# Shaping a minibinder against flagellar assembly protein H

How can a small helical protein hold on to a surface that is part oil and part charge? That was the problem posed by flagellar assembly protein H from Cyanophyceae, whose helices presented alanines and leucines alongside aspartates and arginines. A partner had to cover the nonpolar groups without stranding the charged ones. Every structure and binding effect described here, however believable, was computed and not measured.

The target sequence: MYDNVCKFLAERFSSDFANWLLNEPIALTELKPTELSLNPIRADSLIFLQSEEVVLHIEFQTSPDEDIPFRMTDYRLRVYRRYPNKEMYQVVIYLKPSNSELVHQNTFELTNLRHQFNVIRLWEENTDIFLNNSGLLPFAVLTRTDNPRETLTQIADLIDSMPNKQQQSDISASTAILSGLKLDQDSVKPLQNIIIIVGA

The starting binder, 85 residues long: MSDKEEKEFRIEYLSIRLRLLKKMEDYSDFSGLIKKFEDAIKKVLKSVENKGDYSKALEKAFKAAEKLLEAVAKYLIKNSKKKKN

Predicted starting complex, target first:
Amino acid sequence: MYDNVCKFLAERFSSDFANWLLNEPIALTELKPTELSLNPIRADSLIFLQSEEVVLHIEFQTSPDEDIPFRMTDYRLRVYRRYPNKEMYQVVIYLKPSNSELVHQNTFELTNLRHQFNVIRLWEENTDIFLNNSGLLPFAVLTRTDNPRETLTQIADLIDSMPNKQQQSDISASTAILSGLKLDQDSVKPLQNIIIIVGA
Amino acid sequence: MSDKEEKEFRIEYLSIRLRLLKKMEDYSDFSGLIKKFEDAIKKVLKSVENKGDYSKALEKAFKAAEKLLEAVAKYLIKNSKKKKN
Repeated sequence: MYDNVCKFLAERFSSDFANWLLNEPIALTELKPTELSLNPIRADSLIFLQSEEVVLHIEFQTSPDEDIPFRMTDYRLRVYRRYPNKEMYQVVIYLKPSNSELVHQNTFELTNLRHQFNVIRLWEENTDIFLNNSGLLPFAVLTRTDNPRETLTQIADLIDSMPNKQQQSDISASTAILSGLKLDQDSVKPLQNIIIIVGA
Repeated sequence: MSDKEEKEFRIEYLSIRLRLLKKMEDYSDFSGLIKKFEDAIKKVLKSVENKGDYSKALEKAFKAAEKLLEAVAKYLIKNSKKKKN
């Protein structure tokens, strides 16, 4: 459920994601995982976006996964093989707080090989950029906030003012779904405590 | 949070989610599921107003939301391919 929404948002609102992750609101289009000789079963869960000069690779995670560093390295090499002259930005985005050391891991190391990728823990991110970019609004409730109810209300008000009805509908749906990560008992309690501790 | 404060937070959060989902009523496949979720929230609010134990009604409202949101998530992916054309 959540990975489908995140992929939908990244593909539909790719310039907002470029603004967030690349610091430039450039237009990105899908890079089909089949171009990278990837298994078709795995391809449905992968997010690759591209321009003439850049490939953006995004991994959304609700829980830690030991295999992430290996996969990021594998995909880095596959993109290099297909597009050797493009730069590549790779990021793992964690949607829920976790006490695992795995959510801090940003490298894969072997003898004579070291690969580094970016890691974002949404509960540590400032809310502002997410509120200012329509395609990022659904994530704003998952960012560092002192009042998740107030943040969600603010997002709903911003959505009400959207002039494009299809965009309004898509962002409303995505926000309603992703806000579910805040509503379970574990999500509500740990997130509030983590934000307070970090903010102090 | 106290148990009362947590339940009040969850009720308010569900109400905001209903507001968001009502923006999708033009999605013809979801009008029935949205109505079920709305009716479930109404039952929670009535139980709170009557000072009853609304815990079971609240749990039913979360289950109704889950069914609706699973259907909405599938719809978003399916229809994203149509709109590229």

The binder met the target through its first and third helices. All mutations were made in the binder, each time on the best design so far, called the template.

## Arg17Lys/Leu20Gly/Phe62Met/Leu76Val

Under Arg17Lys/Leu20Gly/Phe62Met/Leu76Val, predicted affinity fell sharply. In the template, Arg17 hydrogen-bonded to the backbone of target Ala176, while Leu20 covered target Ala156, Thr175 and Ala176. Phe62 and Leu76 rested on the target's Leu183 and Phe8, respectively. The variant could not be placed reliably, perhaps because it had shed so much nonpolar surface at once.

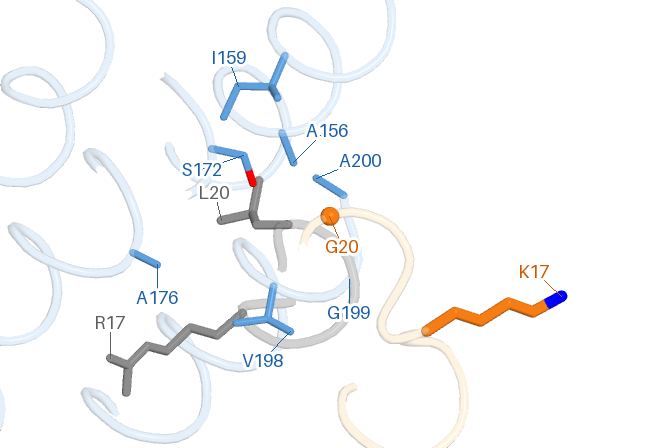
Leu20Gly and Arg17Lys near target Ala156, Ser172 and Ala176, with old side chains gray, new ones orange and target residues blue. Here and below, any dashes link polar atoms that lie close in one sampled model; the text goes by what most predictions agree on, which may be fewer bonds.

## Tyr13Trp

The modelled grip of the Tyr13Trp variant tightened. Like tyrosine, tryptophan lay against the target's Leu152, Ser179 and Leu183, but it exchanged a contact with target Lys182 for a hydrogen bond to target Asp184. A broader ring carrying a hydrogen-bond donor plausibly suited this mixed patch. This design became the template.

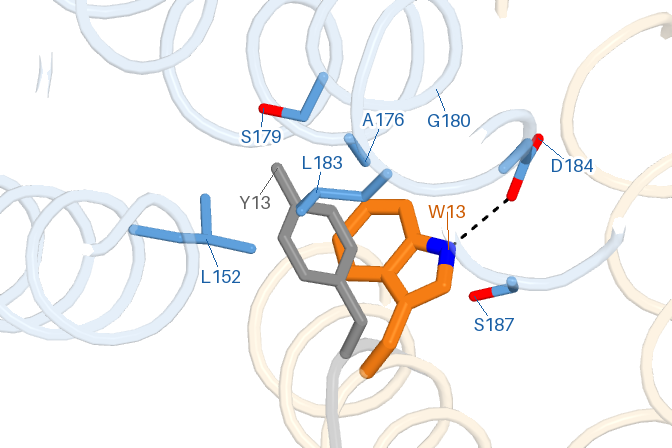
Tyr13Trp with target Leu152, Ser179, Leu183 and Asp184.

## Phe9Tyr/Trp13Ala/Ile16Gly/Ile77Leu

The binder bearing Phe9Tyr/Trp13Ala/Ile16Gly/Ile77Leu was predicted to engage the target less tightly than the template did. Ala13 retained only target Leu183, Gly16 gave up target Leu152, and the binder shifted position. Tyr9 left target Arg149, while Leu77 added target Lys7 and Phe8. Uncovering Leu152 seemed a likely cost, though no single mutation could be blamed.

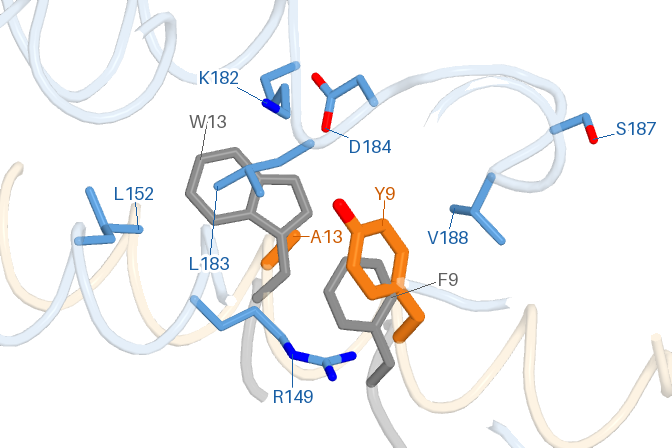
Phe9Tyr and Trp13Ala with target Arg149, Leu152, Leu183 and Val188.

## Arg10Phe/Arg19His/Leu20Phe/Glu70Gly

The computed outcome of Arg10Phe/Arg19His/Leu20Phe/Glu70Gly was a large loss of binding. Arg19 had formed salt bridges with target Asp157 and Asp160, whereas the shorter, mostly neutral histidine offered just a hydrogen bond to Asp160. Phe10 could not reproduce arginine's bond to the backbone of target Ser187, and position 70 remained marginal. Phe20 touched more of the target than leucine had, but that apparently did not make up for the lost polar pairings.

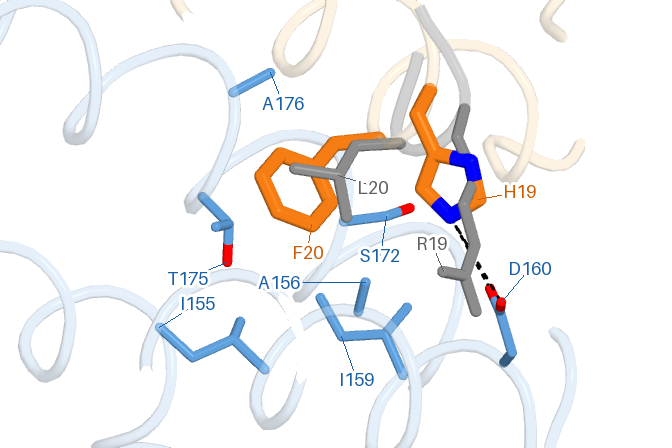
Leu20Phe and Arg19His with target Ile155, Ala156, Ile159 and Asp160.

## Glu6Leu/Phe9His/Arg17Gln/Leu20Trp

With Glu6Leu/Phe9His/Arg17Gln/Leu20Trp, predicted affinity went down. Leu6 lost target Pro190, and His9 only grazed the surface that phenylalanine had covered. Gln17 kept the backbone bond to target Ala176 and added one to Ser179, but lacked the charge for arginine's salt bridge with target Asp184. Trp20 reached target Val141, Ile155 and Ile159, yet extra bulk there again failed to rescue the design.

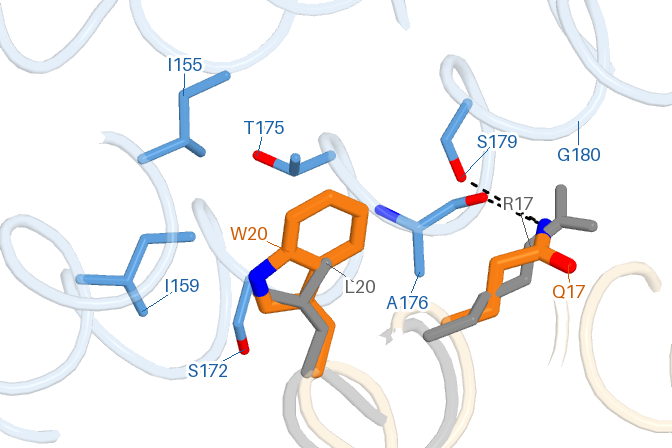
Leu20Trp and Arg17Gln with target Ile155, Ile159, Ala176 and Ser179.

## Glu12Lys/Arg17Tyr/Arg19Lys/Leu76Asp

The predicted grip of the Glu12Lys/Arg17Tyr/Arg19Lys/Leu76Asp variant loosened dramatically. No trustworthy arrangement emerged, so only the old contacts offered clues. Glu12 had paired with target Arg149, and Leu76 had sat beside target Asp170, so both replacements risked bringing like charges together. The arginines that had bridged to the target's aspartates were also gone.

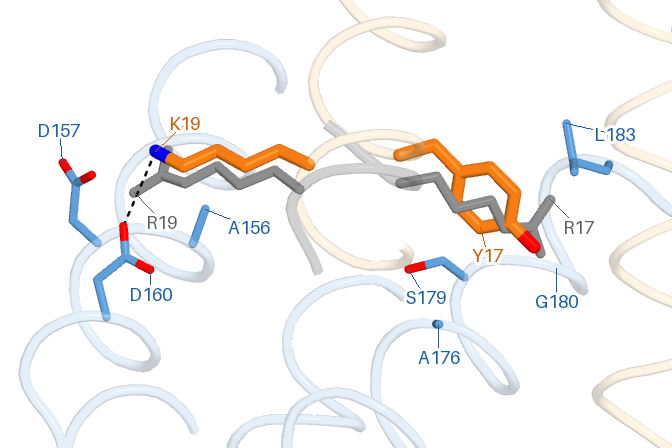
Arg17Tyr and Arg19Lys near target Asp157, Asp160 and Ala176.

## Leu69Phe

The binder carrying Leu69Phe was expected to hold the target less tightly than the template. Both side chains lay against target Ala176 and Ile177, so the ring found no new partner. Elsewhere, contacts with target Asp186, Ser187 and Gln168 disappeared, while hydrogen bonds to Ser179 appeared. The rigid ring may have fitted less comfortably, but the contacts gave no clear explanation.

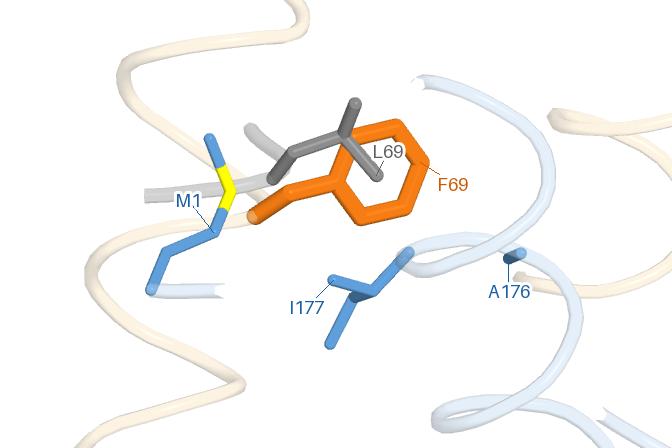
Leu69Phe with target Met1, Ala176 and Ile177.

## Arg10Thr

The predicted result of Arg10Thr was a loss of binding. Arginine had leaned on target Ser187 and hydrogen-bonded to its backbone, while threonine, probably too short, made no lasting contact. Binder Lys23 and Met24 also lost target Gln168 and Ser169, and other contacts formed, so the cost may not have been purely local. The Tyr13Trp design remained the template.

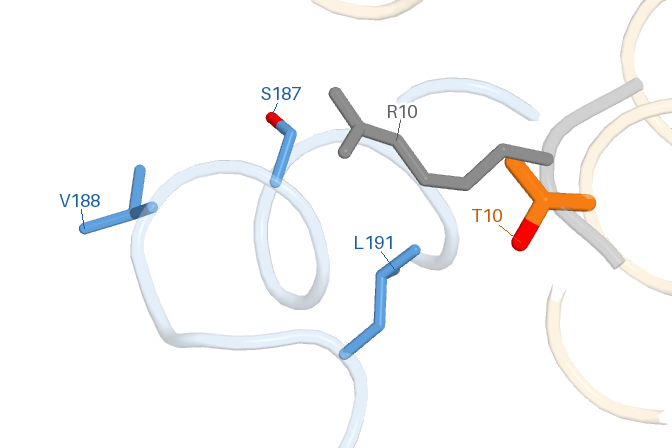
Arg10Thr with target Ser187, Val188 and Leu191.

## Phe9Glu/Arg10His/Glu12Ala/Phe62Tyr

Under Phe9Glu/Arg10His/Glu12Ala/Phe62Tyr, predicted affinity went up. The salt bridge to target Arg149 moved from position 12 to Glu9, and Ala12 settled against that same arginine. Pairing its charged tip while covering its stem may have helped, though these mutations were never separated. Tyr62 only brushed target Leu183, and His10 lost target Ser187 just as threonine had, so that contact was evidently dispensable here. All four mutations entered the template.

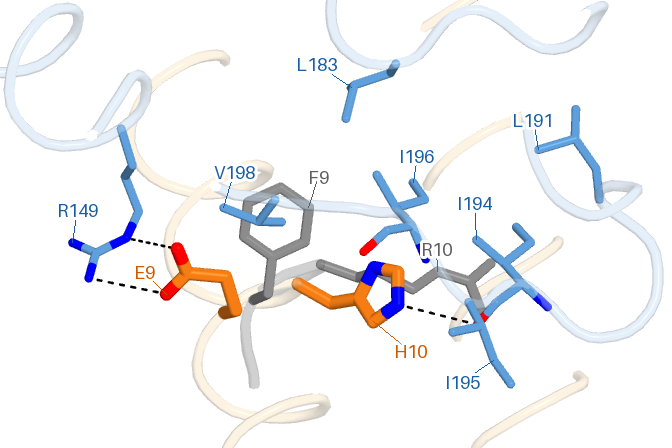
Phe9Glu and Arg10His with target Arg149, Leu183 and Leu191.

## Gly32Lys

The modelled grip of the Gly32Lys variant neither tightened nor loosened appreciably. Position 32 lay on the second helix, where neither residue made lasting contact with the target. The added charge presumably had nothing to act on, and the template kept glycine.

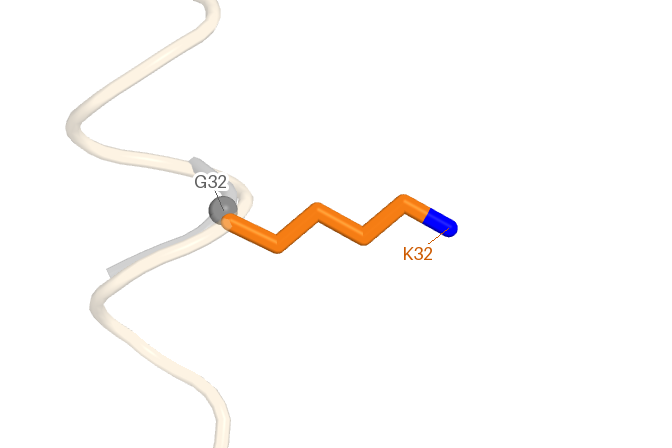
Gly32Lys, with no target residue close enough to be drawn.

## Arg17Thr/Leu58Met/Tyr75Arg/Leu76Lys

The binder bearing Arg17Thr/Leu58Met/Tyr75Arg/Leu76Lys was predicted to engage the target far less tightly than the template. Lys76 gained a salt bridge to target Asp170 but abandoned target Phe8 and Ala173. Thr17 still bonded to target Ser179, yet lost the Ala176 backbone bond and the contact with Leu183. Met58 and Arg75 found no regular partners, and the binder moved on the surface. The new ion pair seemed poor compensation for what was lost.

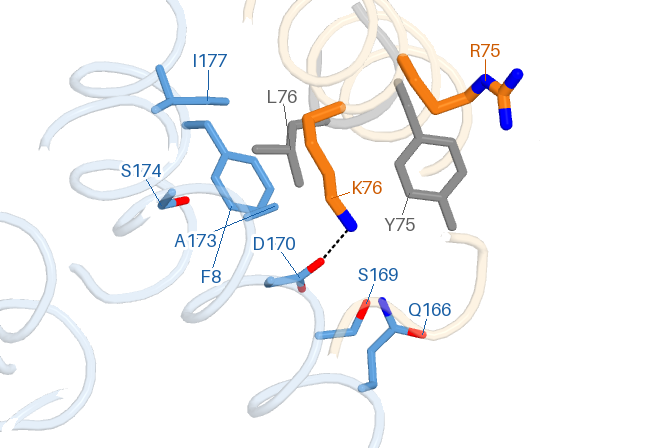
Leu76Lys and Tyr75Arg with target Phe8, Gln166, Asp170 and Ala173.

## Glu6Lys

The computed outcome of Glu6Lys was no real change in binding. In this template, Glu6 had no persistent partner on the target, and lysine found none either, which probably explained why reversing the charge mattered so little. Glutamate stayed.

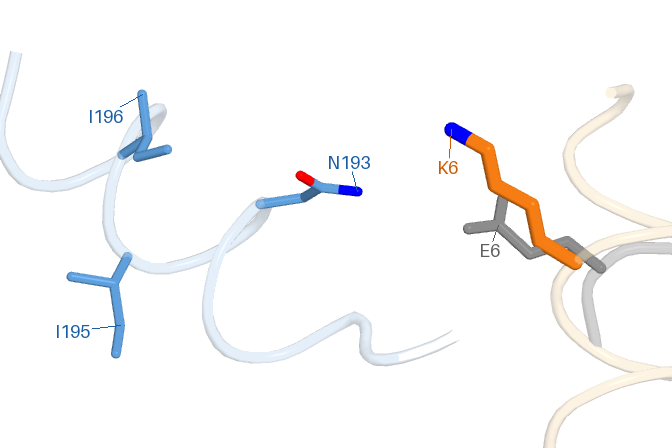
Glu6Lys with target Asn193, Ile195 and Ile196.

## Met24Val/Asn79Lys/Ser80His/Lys83Glu

With Met24Val/Asn79Lys/Ser80His/Lys83Glu, predicted affinity rose. Lys79 formed a salt bridge with target Asp170 from a previously idle position, leaving Leu76 in place. His80 kept serine's contact with target Phe8 and added a hydrogen bond to target Glu11. Glu83 made no lasting contact, but it removed a positive charge from beside target Arg12. Val24 held target Ala173 while releasing Ser169. Better charge matching was a reasonable explanation for the group's gain, and this became the template.

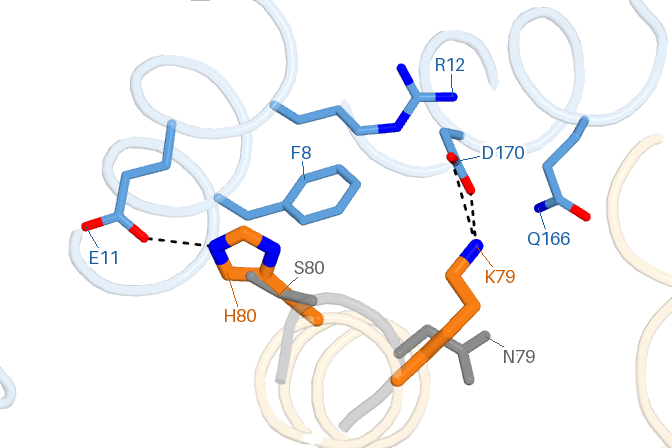
Ser80His and Asn79Lys with target Phe8, Glu11, Arg12 and Asp170.

## Glu6Tyr/Arg17Leu/Val24Ser/Leu76Tyr

The predicted grip of the Glu6Tyr/Arg17Leu/Val24Ser/Leu76Tyr variant loosened greatly. Leu17 still touched target Leu183, but its hydrocarbon side chain could not bond to Ala176 or Ser179. Ser24 lost target Ala173, Tyr76 lost target Phe8, and Tyr6 scarcely reached the surface. The damage may well have been spread across both helices.

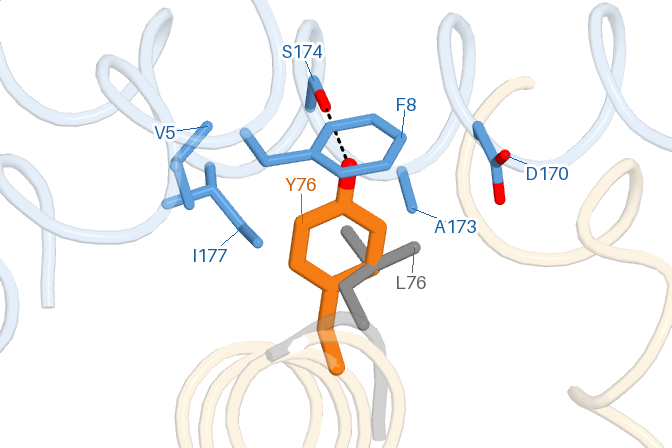
Leu76Tyr with target Phe8, Asp170, Ala173 and Ile177.

## Tyr62Val

The binder carrying Tyr62Val was expected to hold the target about as tightly as the template. Tyrosine had rested on target Leu191, while the smaller valine had no regular partner. That contact therefore seemed to contribute little, and the template kept tyrosine.

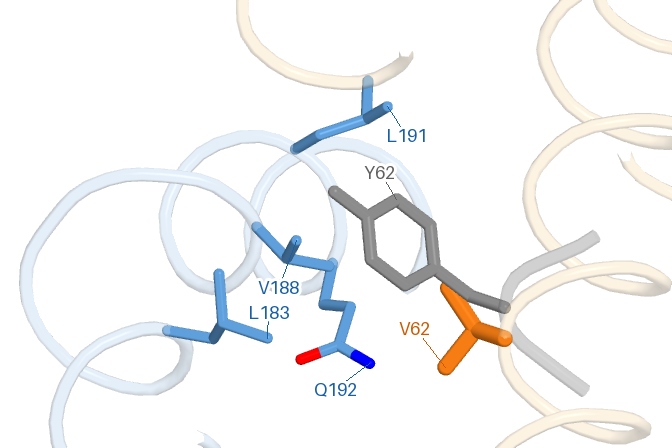
Tyr62Val with target Leu183, Val188 and Leu191.

## Ile16Tyr/Leu21Val/Tyr27Trp/Lys79His

The predicted result of Ile16Tyr/Leu21Val/Tyr27Trp/Lys79His was a severe loss of binding. Tyr16 kept target Leu152 but traded Thr153 for Ala156, while binder Arg19 lost its hold on that alanine. Val21 hardly reached target Ala176, Trp27 lost target Gln166 and Ser169, and His79 gave up the salt bridge to target Asp170. Crowding and lost reach could both have contributed.

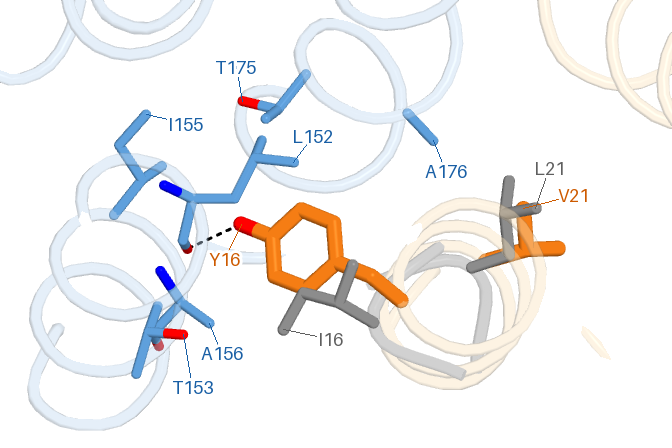
Ile16Tyr and Leu21Val with target Leu152, Thr153, Ala156 and Ala176.

## What this target asked of a binder

The best design combined Tyr13Trp, Phe9Glu/Arg10His/Glu12Ala/Phe62Tyr and Met24Val/Asn79Lys/Ser80His/Lys83Glu. It was predicted to bind far better than the start, with a confidently modelled interface.

Its sequence: MSDKEEKEEHIAWLSIRLRLLKKVEDYSDFSGLIKKFEDAIKKVLKSVENKGDYSKALEKAYKAAEKLLEAVAKYLIKKHKKEKN

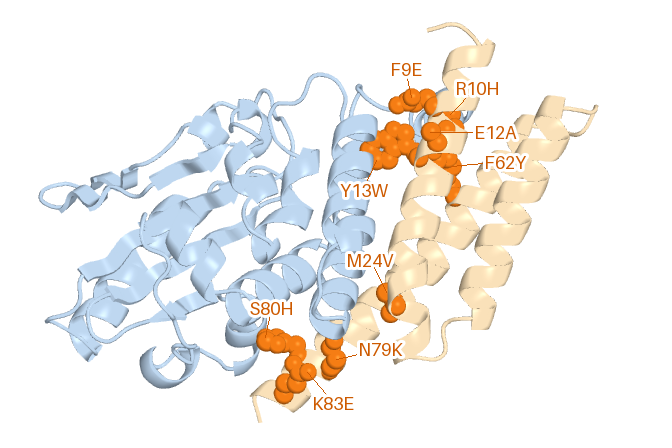
The final complex, with the target pale blue, the binder pale orange and side chains that differ from the start shown as orange spheres.

The predictions favored a nonpolar center built around tryptophan at binder position 13, the only gain traced to a single mutation. It covered target Leu152 and Leu183, although its bond to Asp184 did not persist in the final design. Medium-sized aliphatic side chains completed the center: Ile16 on target Leu152, Leu20, Leu21 and Leu69 around target Ala176, Val24 on target Ala173, and Leu76 on target Phe8.

Around that center, the predictions favored matched polar partners. Binder Arg17 bonded to target Ser179 and the Ala176 backbone, Glu9 paired with target Arg149, and Arg19, Lys23 and Lys79 served the target's Asp157, Asp160 and Asp170. Binder His80 and Lys84 met target Glu11. Positions 6, 32 and 62 tolerated the single changes tried.

The predictions argued against phenylalanine at 69, threonine at 10 and, more tentatively, a positive charge beside target Arg12. Every design that replaced Arg17, Arg19, Leu20 or Leu76 also fared worse, though always with other mutations present. The safer course was to leave those residues intact and add charge partners at the rim.